The binder covered a surface of the tRNA threonylcarbamoyladenosine biosynthesis protein TsaE from Gemmatimonadota that was made mostly of loops, bordered by β-strand and a short stretch of helix. This surface mixed aromatic and aliphatic side chains with charged ones. All structures and binding outcomes described here were computed from models of the complex, not measured.

Target sequence: MPVAELTRDELVAWGRALGGRATGGAVITLSGDLGAGKTTLVQAIAAGLGVRDDVTSPTYGIAHRYESPRGPIWHFDLYRLRSAAELPQVGLDDALRSGGVVLIEWPEVAESSLPPSRVALRLEHMPGDVAKRRLHWTGAEA

Starting antibody Fv: VH: QVQLQQSGPGLVKPSGTLSLTCAVSGASITSKYILSWVRQSPGRGLEWIGGIILYESPHYSPSLKSRVTMSVDQPKNQFSLHLTSVTAADTAVYYCAREEGRDEYWGQGTLVTVSS VL: DIQLTQSPSSLSVSVGDRVTITCRASQAIFLNLAWYQQKPGKAPKLLLYAYGILQSGVPSRFSGSGSGTDFTLTISSLQPEDFATYYCQHLGDVSFFGGGTKVEIK

Structure prediction before any mutation:
Amino acid sequence: MPVAELTRDELVAWGRALGGRATGGAVITLSGDLGAGKTTLVQAIAAGLGVRDDVTSPTYGIAHRYESPRGPIWHFDLYRLRSAAELPQVGLDDALRSGGVVLIEWPEVAESSLPPSRVALRLEHMPGDVAKRRLHWTGAEA
Amino acid sequence: QVQLQQSGPGLVKPSGTLSLTCAVSGASITSKYILSWVRQSPGRGLEWIGGIILYESPHYSPSLKSRVTMSVDQPKNQFSLHLTSVTAADTAVYYCAREEGRDEYWGQGTLVTVSS
Amino acid sequence: DIQLTQSPSSLSVSVGDRVTITCRASQAIFLNLAWYQQKPGKAPKLLLYAYGILQSGVPSRFSGSGSGTDFTLTISSLQPEDFATYYCQHLGDVSFFGGGTKVEIK
């Protein structure tokens, strides 16, 4: 299973490269605790996609939509959802059908609804090294 | 059972600093929680002050950002609010809150009066 | 910054009435809106999340709808325990509350 231990600058570079290679219809999930660096990574991916808007953590909200040269980029944070039964109310199915890129933080509640071909990212704190994060990934051919 | 207990002075002089602490019992503060402060006054209703997640920079209301500091004291299982340069307009009931997803726990509220 | 304008500021109603409260955002906020109930001397209580998702333990007479900038809280048949002040809240990087709507007994 691919894994890297990255500084903040290396995480940003990694995320920009992923965003730059992402194709229409890509679904990218981000797992990990609050404060693990998911927002930093999402911002980097969005920058690689060409998003010019301020990209903020949706953990305090639910969803954002950003404009890009590729059309809308959907960004969900499912932190506050309790079950998959709530997914229709937040419009995840519509976003998945849009043909745009869909970024999902806290994807666990939606896992059975996501395409198997998704890019799945997971960030962990590193004990004893607050400057680095451990990034695990699957499905990242970009 | 999780409980939030607020403490801090109920009276603050104009131009002074309002300082409140919220002690959490029944669970440890971890990076799973959003910790926040909200205030309420008769003239303004509810006003969100800010939110903080352990290990992240706090987010503050734009109207208060220049005067507000929030912090987490993880060893003491507490989080705190400091608001500087207070005026009569800062007189309010102050609440702390903890969210895990949509599970919310609120403190009892503290009336802080800014008295000339 | 987001401004939330609630209307009306107060209502005088009777038990059994249908109550409708509106919240208008100064710009599109999509589904990033919650509704709270507050009774005197108590902390606010979450009623609805994502403008229309009902919180656990909240009776089904409460419902929410909206699109983009215009959001509505409805109480289909007001009960005695529903006399309270209701607030909408934008949920984002920073947060804003509406001005509140006080629901009073007629």

Binder residues carry the prefix H: or L: for the heavy or light chain, and target residues carry none. Numbering is sequential along each chain. Each design was made from, and compared with, the best design so far, termed the incumbent.

## Design 1: CDR-L2

Predicted binding after L:Ile53→Thr/L:Ser56→Ala deteriorated sharply. L:Ile53 had packed against the helical residues Glu86 and Gln89, and L:Ser56 had hydrogen-bonded to Arg82. Threonine offers less nonpolar surface and alanine lacks a hydroxyl, so either substitution may have contributed. The new complex could not be modelled reliably.

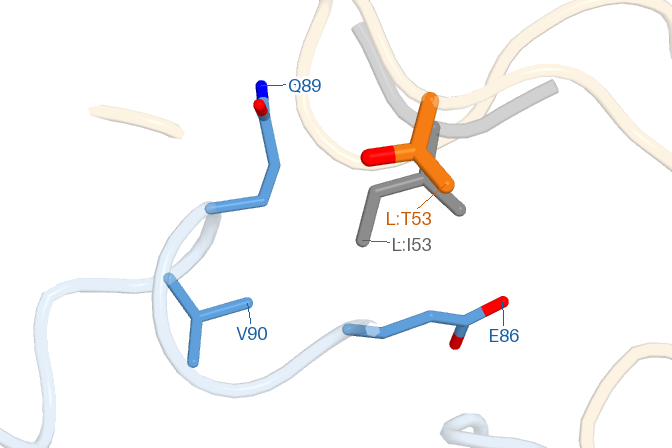
L:Ile53→Thr near Glu86, Gln89 and Val90, with the old side chain in gray, the new one in orange and target residues in blue. Here and below, any dashes link polar atoms that lie close in one sampled model; the description keeps to bonds found in a majority of the models.

## Design 2: CDR-H2 and CDR-H3

For the binder carrying H:Tyr55→His/H:Gly101→Phe, the modelled association was disfavored relative to the incumbent. H:Tyr55 had rested on His125, while the backbone of H:Gly101 had hydrogen-bonded to Tyr79. A rigid phenyl ring might have disturbed that bond, but the resulting pose was too uncertain to implicate either substitution.

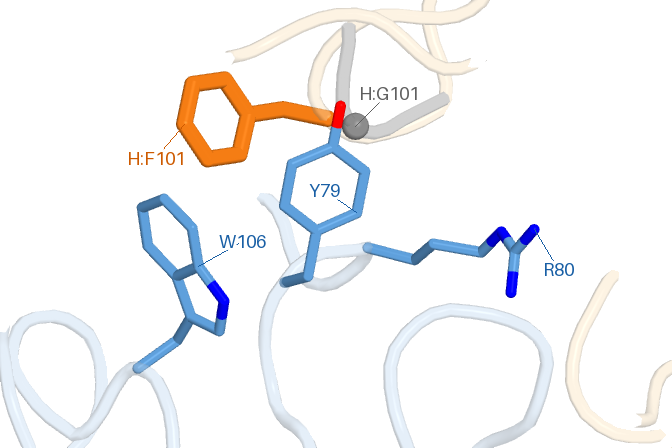
H:Gly101→Phe beside Tyr79, Arg80 and Trp106.

## Design 3: CDR-H1 and CDR-L3

With H:Leu35→Phe/L:Asp93→Glu, the binder was predicted to bind about as tightly as before. Neither residue at H:35 touched the target consistently. The longer L:Glu93 kept the packing on Thr56 and added a hydrogen bond to the Ser57 backbone. That bond brought the pair no evident advantage, and the incumbent was retained.

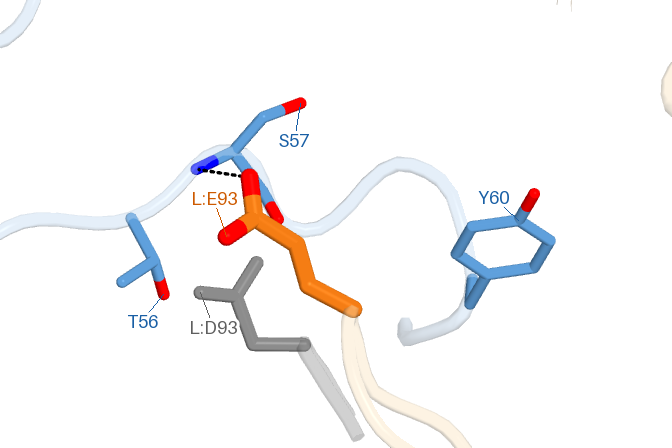
L:Asp93→Glu beside Thr56, Ser57 and Tyr60.

## Design 4: CDR-H3 and CDR-L3

Once H:Arg102→Lys/L:Asp93→Glu was introduced, the computed interaction weakened greatly. H:Arg102 had packed on Arg80 and Arg82, hydrogen-bonded to the Arg80 backbone and formed a salt bridge with Glu86. No dependable pose emerged for the variant. Because L:Glu93 had been tolerated in design 3, lysine was the likelier cause: it keeps the charge but lacks the flat guanidinium group that can stack and donate hydrogen bonds in several directions.

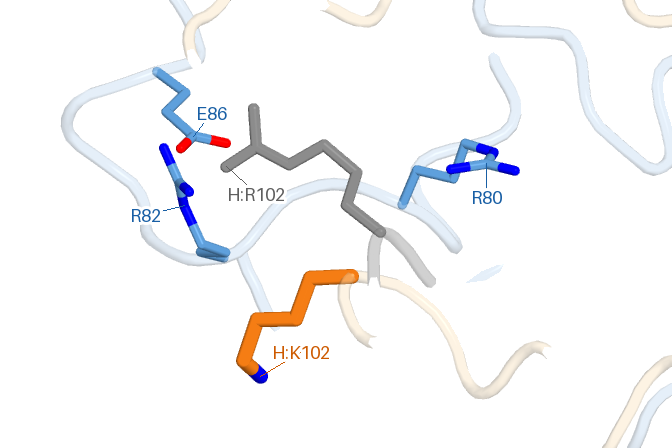
H:Arg102→Lys among Arg80, Arg82 and Glu86.

## Design 5: CDR-H3 and CDR-L3

The pair H:Gly101→Thr/L:Asp93→Tyr seemed to hurt predicted binding severely. The original residues had supplied a backbone hydrogen bond to Tyr79 and packing on Thr56, respectively. β-branched threonine could have constrained the heavy-chain loop, or tyrosine could have crowded Thr56, but the model was too unsettled to distinguish these possibilities.

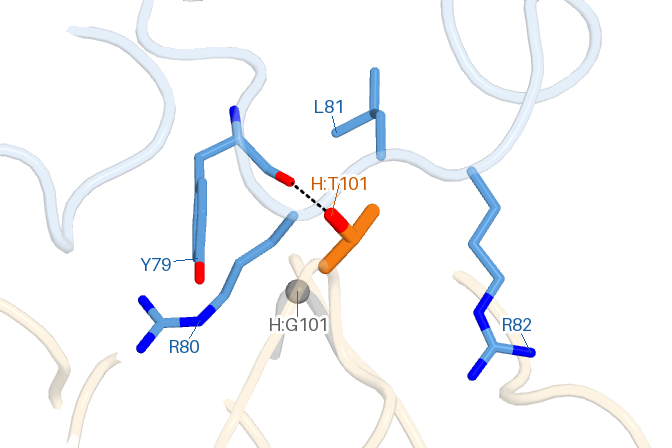
H:Gly101→Thr alongside Tyr79, Arg80, Leu81 and Arg82.

## Design 6: CDR-H1 and CDR-L2

Modelled binding after H:Ser31→Tyr/L:Ala50→Ile deteriorated markedly. H:Ser31 had hydrogen-bonded to the Leu34 backbone, and L:Ala50 had only grazed Ile62 and Val90. Both substitutions added bulk close to the target, so crowding was a plausible explanation, although there was no trustworthy pose in which to check it.

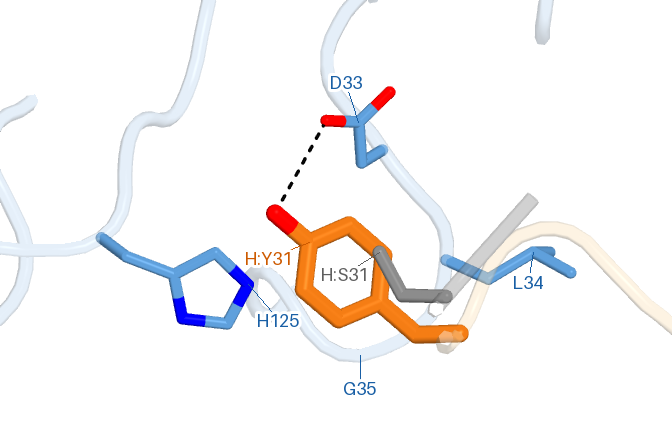
H:Ser31→Tyr near Asp33, Leu34, Gly35 and His125.

## Design 7: CDR-H1 and CDR-H2

For the binder carrying H:Ile34→Phe/H:Leu54→Ser, the predicted association was strongly disfavored. H:Ile34 had packed against Tyr60 and Tyr79, whereas H:Leu54 had merely brushed Leu34 and Gly35. A phenyl ring may have fitted poorly against the tyrosines, but the binder could not be placed with confidence and an effect of the serine could not be excluded.

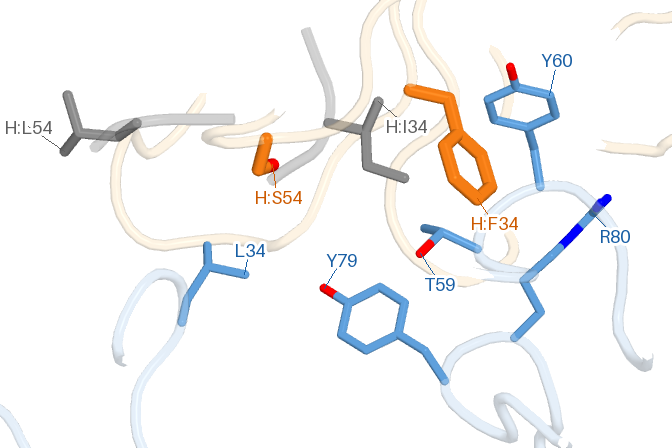
H:Ile34→Phe/H:Leu54→Ser with Leu34, Thr59, Tyr60, Tyr79 and Arg80.

## Design 8: CDR-H1 and CDR-L1

With H:Ser31→Gly/L:Leu31→Ser, the binder was predicted to bind more tightly, and this design became the incumbent. H:Gly31 gave up the hydrogen bond to Leu34. L:Ser31 lost the leucine's packing on Ile62 and Ala63, but stayed against Val90 and hydrogen-bonded to its backbone.

Elsewhere, H:Lys32 gained packing on Tyr79 and Trp106, and the H:Gly51 backbone bonded to Tyr60. The contacts of H:Ile34 with Tyr79 and H:Glu56 with the Gly35 backbone were lost, as was the packing of H:Arg102 on Arg80. The smaller residues apparently let the binder reseat itself, though neither could be credited alone.

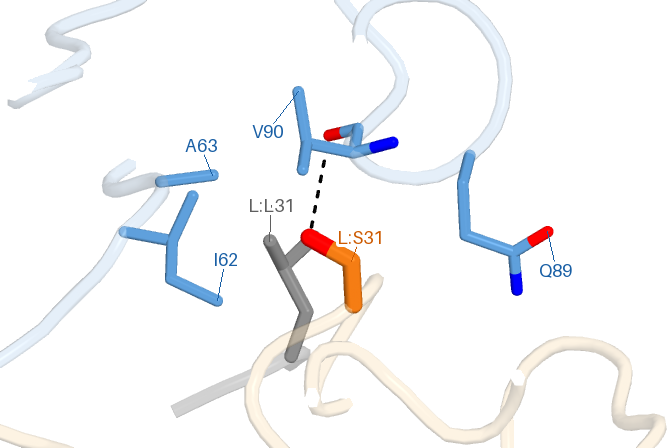
L:Leu31→Ser near Ile62, Ala63, Gln89 and Val90.

## Design 9: light-chain framework

Once L:Tyr49→Asp was introduced, the predicted interaction weakened drastically. The tyrosine had packed on Ile62 and Arg80, and without it no convincing pose was found. Although aspartate could in principle pair with arginine, this site evidently favored a broad ring able to cover nonpolar surface over a short carboxylate.

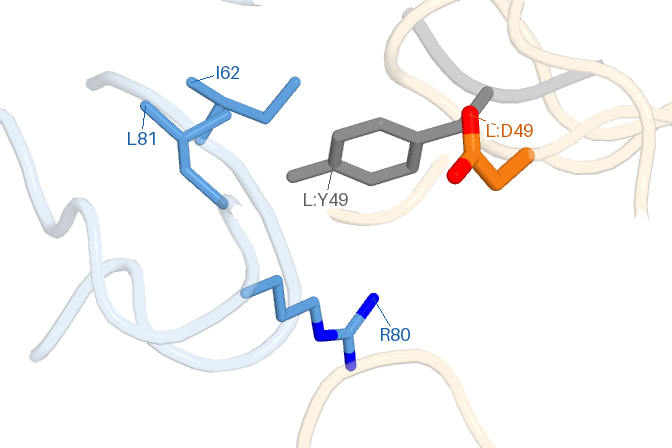
L:Tyr49→Asp beside Ile62, Arg80 and Leu81.

## Design 10: CDR-L1 and CDR-L2

The pair L:Phe30→Leu/L:Ile53→Leu seemed to help modelled binding and was carried forward. L:Phe30 had packed on Arg65 and Trp74; leucine kept Trp74 and exchanged Arg65 for Ala63 and His64. L:Leu53 retained the contacts with Glu86 and Gln89. Both sites stayed hydrophobic, suggesting a gain in shape complementarity at one or both.

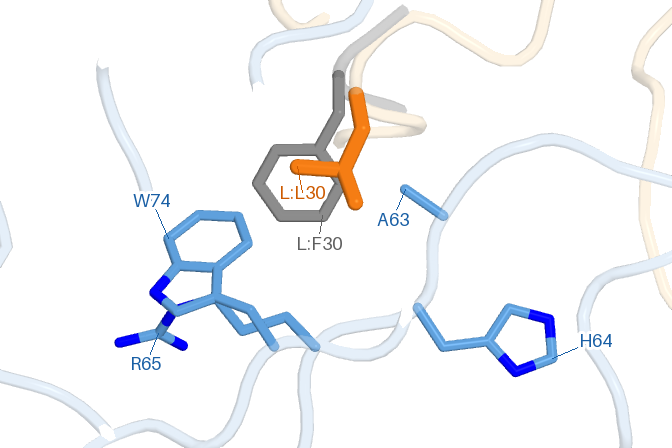
L:Phe30→Leu against Ala63, His64, Arg65 and Trp74.

## Design 11: CDR-L1

Predicted binding after L:Leu30→Gly deteriorated, and the leucine was kept. Its packing on Ala63, His64 and Trp74 disappeared, and glycine made no stable contact in return. This single substitution suggested that covering the strand surface contributed to the interaction.

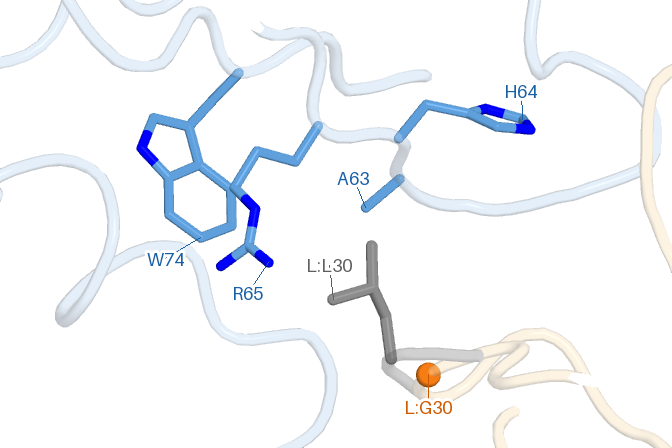
L:Leu30→Gly near Ala63, His64, Arg65 and Trp74.

## Design 12: CDR-H3

For the binder carrying H:Gly101→Arg, the computed association was favored over the incumbent, which it replaced. By this stage the glycine made only glancing contact with Tyr79 and Arg80. Arginine packed on Tyr79 and hydrogen-bonded through its backbone to Arg82. H:Ile34 also gained packing on Arg80, while H:Ile53 left Tyr60. A long, flexible side chain probably suited the tyrosine ring well enough to offset adding positive charge near the target's arginines.

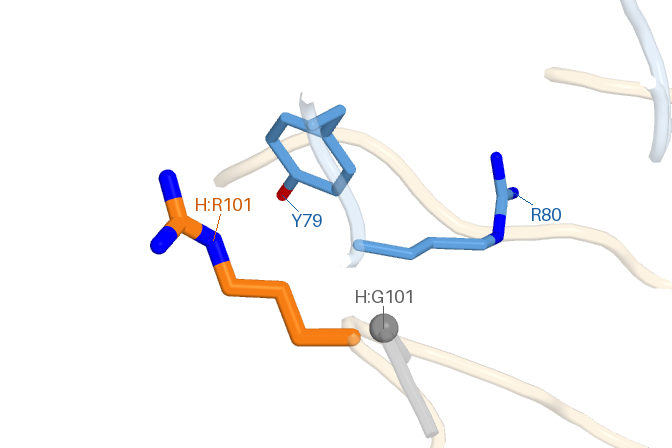
H:Gly101→Arg beside Tyr79 and Arg80.

## Design 13: CDR-L3

With L:Leu91→Glu, the binder was expected to bind less tightly, and the substitution was discarded. Glutamate traded packing on Tyr60 for a salt bridge with Arg80. H:Arg102 lost its salt bridge to Glu86 and now lay near the like charge of Arg80 instead of Arg82, while L:Ser31 lost its packing on Val90. New contacts of H:Ile53 with Tyr60 and L:Tyr49 with Glu86 did not compensate. The added ion pair seemingly cost more in desolvation and rearrangement than it returned.

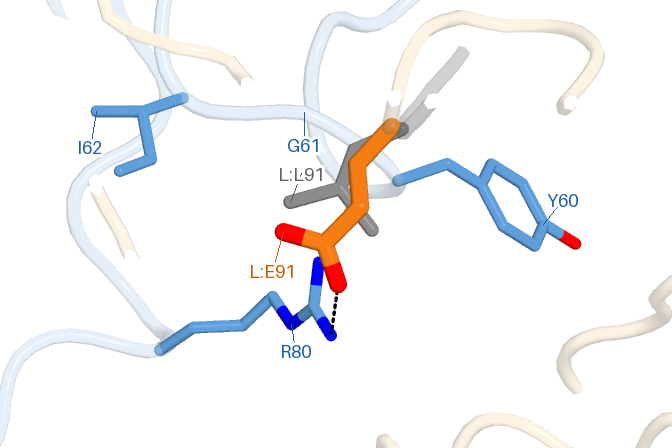
L:Leu91→Glu near Tyr60, Gly61, Ile62 and Arg80.

## Design 14: CDR-H3 and CDR-L1

Once H:Arg101→Phe/L:Asn32→Trp was introduced, the modelled interaction weakened substantially. H:Arg101 had engaged Tyr79 and Arg82, and L:Asn32 had hydrogen-bonded to the backbone of Ile62 and Ala63. A bulky indole is unlikely to reproduce the bonds of that small amide. However, H:Phe101 had also featured in the decline of design 2, and with the pose unresolved, both substitutions remained suspect.

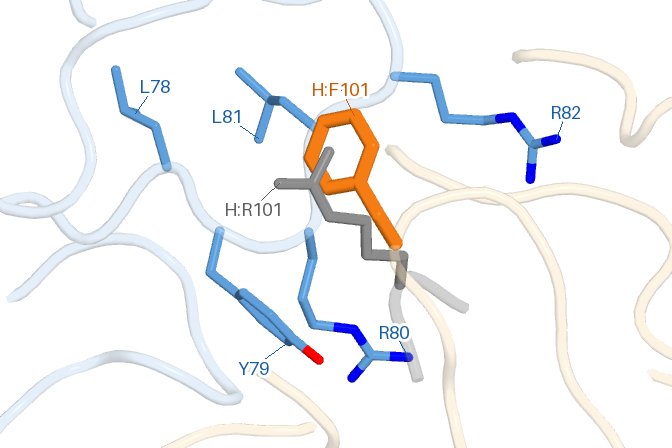
H:Arg101→Phe alongside Tyr79, Arg80, Leu81 and Arg82.

## Design 15: CDR-H3

The pair H:Glu99→Leu/H:Arg101→Gly seemed to hurt predicted binding, and the incumbent stood. H:Leu99 packed on Tyr60 but forfeited the salt bridge to Arg80, which paired with H:Glu104 instead. H:Gly101 bonded to Arg80 through its backbone, in place of the arginine's contacts with Tyr79 and Arg82, and H:Ile34 lost its packing on Arg80. Since reverting H:101 undid an earlier gain, the separate effect of H:Leu99 was uncertain.

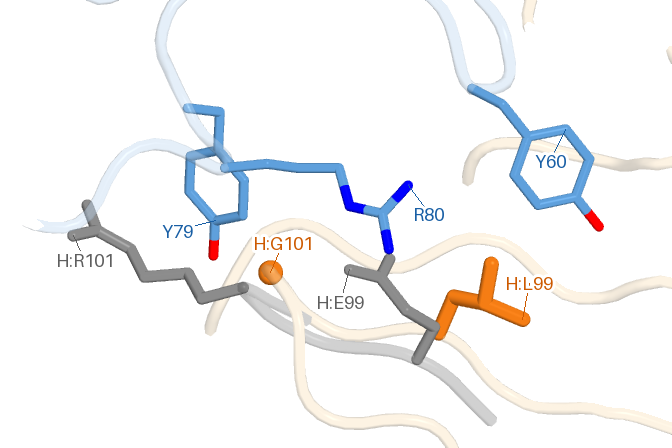
H:Glu99→Leu/H:Arg101→Gly with Tyr60, Tyr79 and Arg80.

## The resulting interface

The best binder overall was design 12, which combined H:Ser31→Gly/H:Gly101→Arg with L:Phe30→Leu/L:Leu31→Ser/L:Ile53→Leu. Its predicted binding was far better than that of the starting design, and its interface was modelled with confidence.

Final antibody Fv: VH: QVQLQQSGPGLVKPSGTLSLTCAVSGASITGKYILSWVRQSPGRGLEWIGGIILYESPHYSPSLKSRVTMSVDQPKNQFSLHLTSVTAADTAVYYCAREERRDEYWGQGTLVTVSS VL: DIQLTQSPSSLSVSVGDRVTITCRASQAILSNLAWYQQKPGKAPKLLLYAYGLLQSGVPSRFSGSGSGTDFTLTISSLQPEDFATYYCQHLGDVSFFGGGTKVEIK

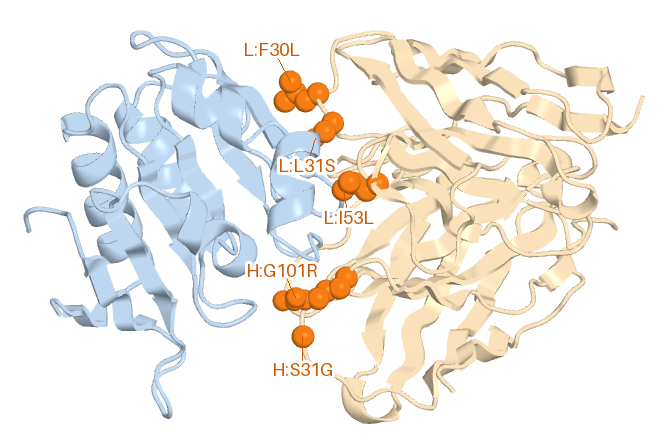
The whole final complex, with the target in pale blue, the binder in pale orange and side chains that differ from the start as orange spheres.

The predictions favored a binder that surrounded the loop from Tyr79 to Arg82 with complementary chemistry. Single substitutions supported arginine at H:101 against Tyr79 and an aromatic ring at L:49 against Ile62 and Arg80. With less direct evidence, they favored keeping H:Arg102 for Glu86 and acidic residues at H:99 and H:103 for Arg80 and Arg82.

Around this loop, the models preferred medium-sized aliphatic residues: L:Leu91 and H:Ile34 on Tyr60, L:Leu30 on the patch around Trp74, and L:Leu53 on the helix. They also favored small residues at H:31 and L:31, tested together, and retention of L:Asn32 against the backbone of Ile62 and Ala63.

The changes most clearly disfavored were replacing a packing side chain with an acid, even where a salt bridge resulted, and removing the side chain at L:30. Added bulk at H:31, H:34, L:32 or L:50 also warranted caution, although each was tried only alongside another substitution.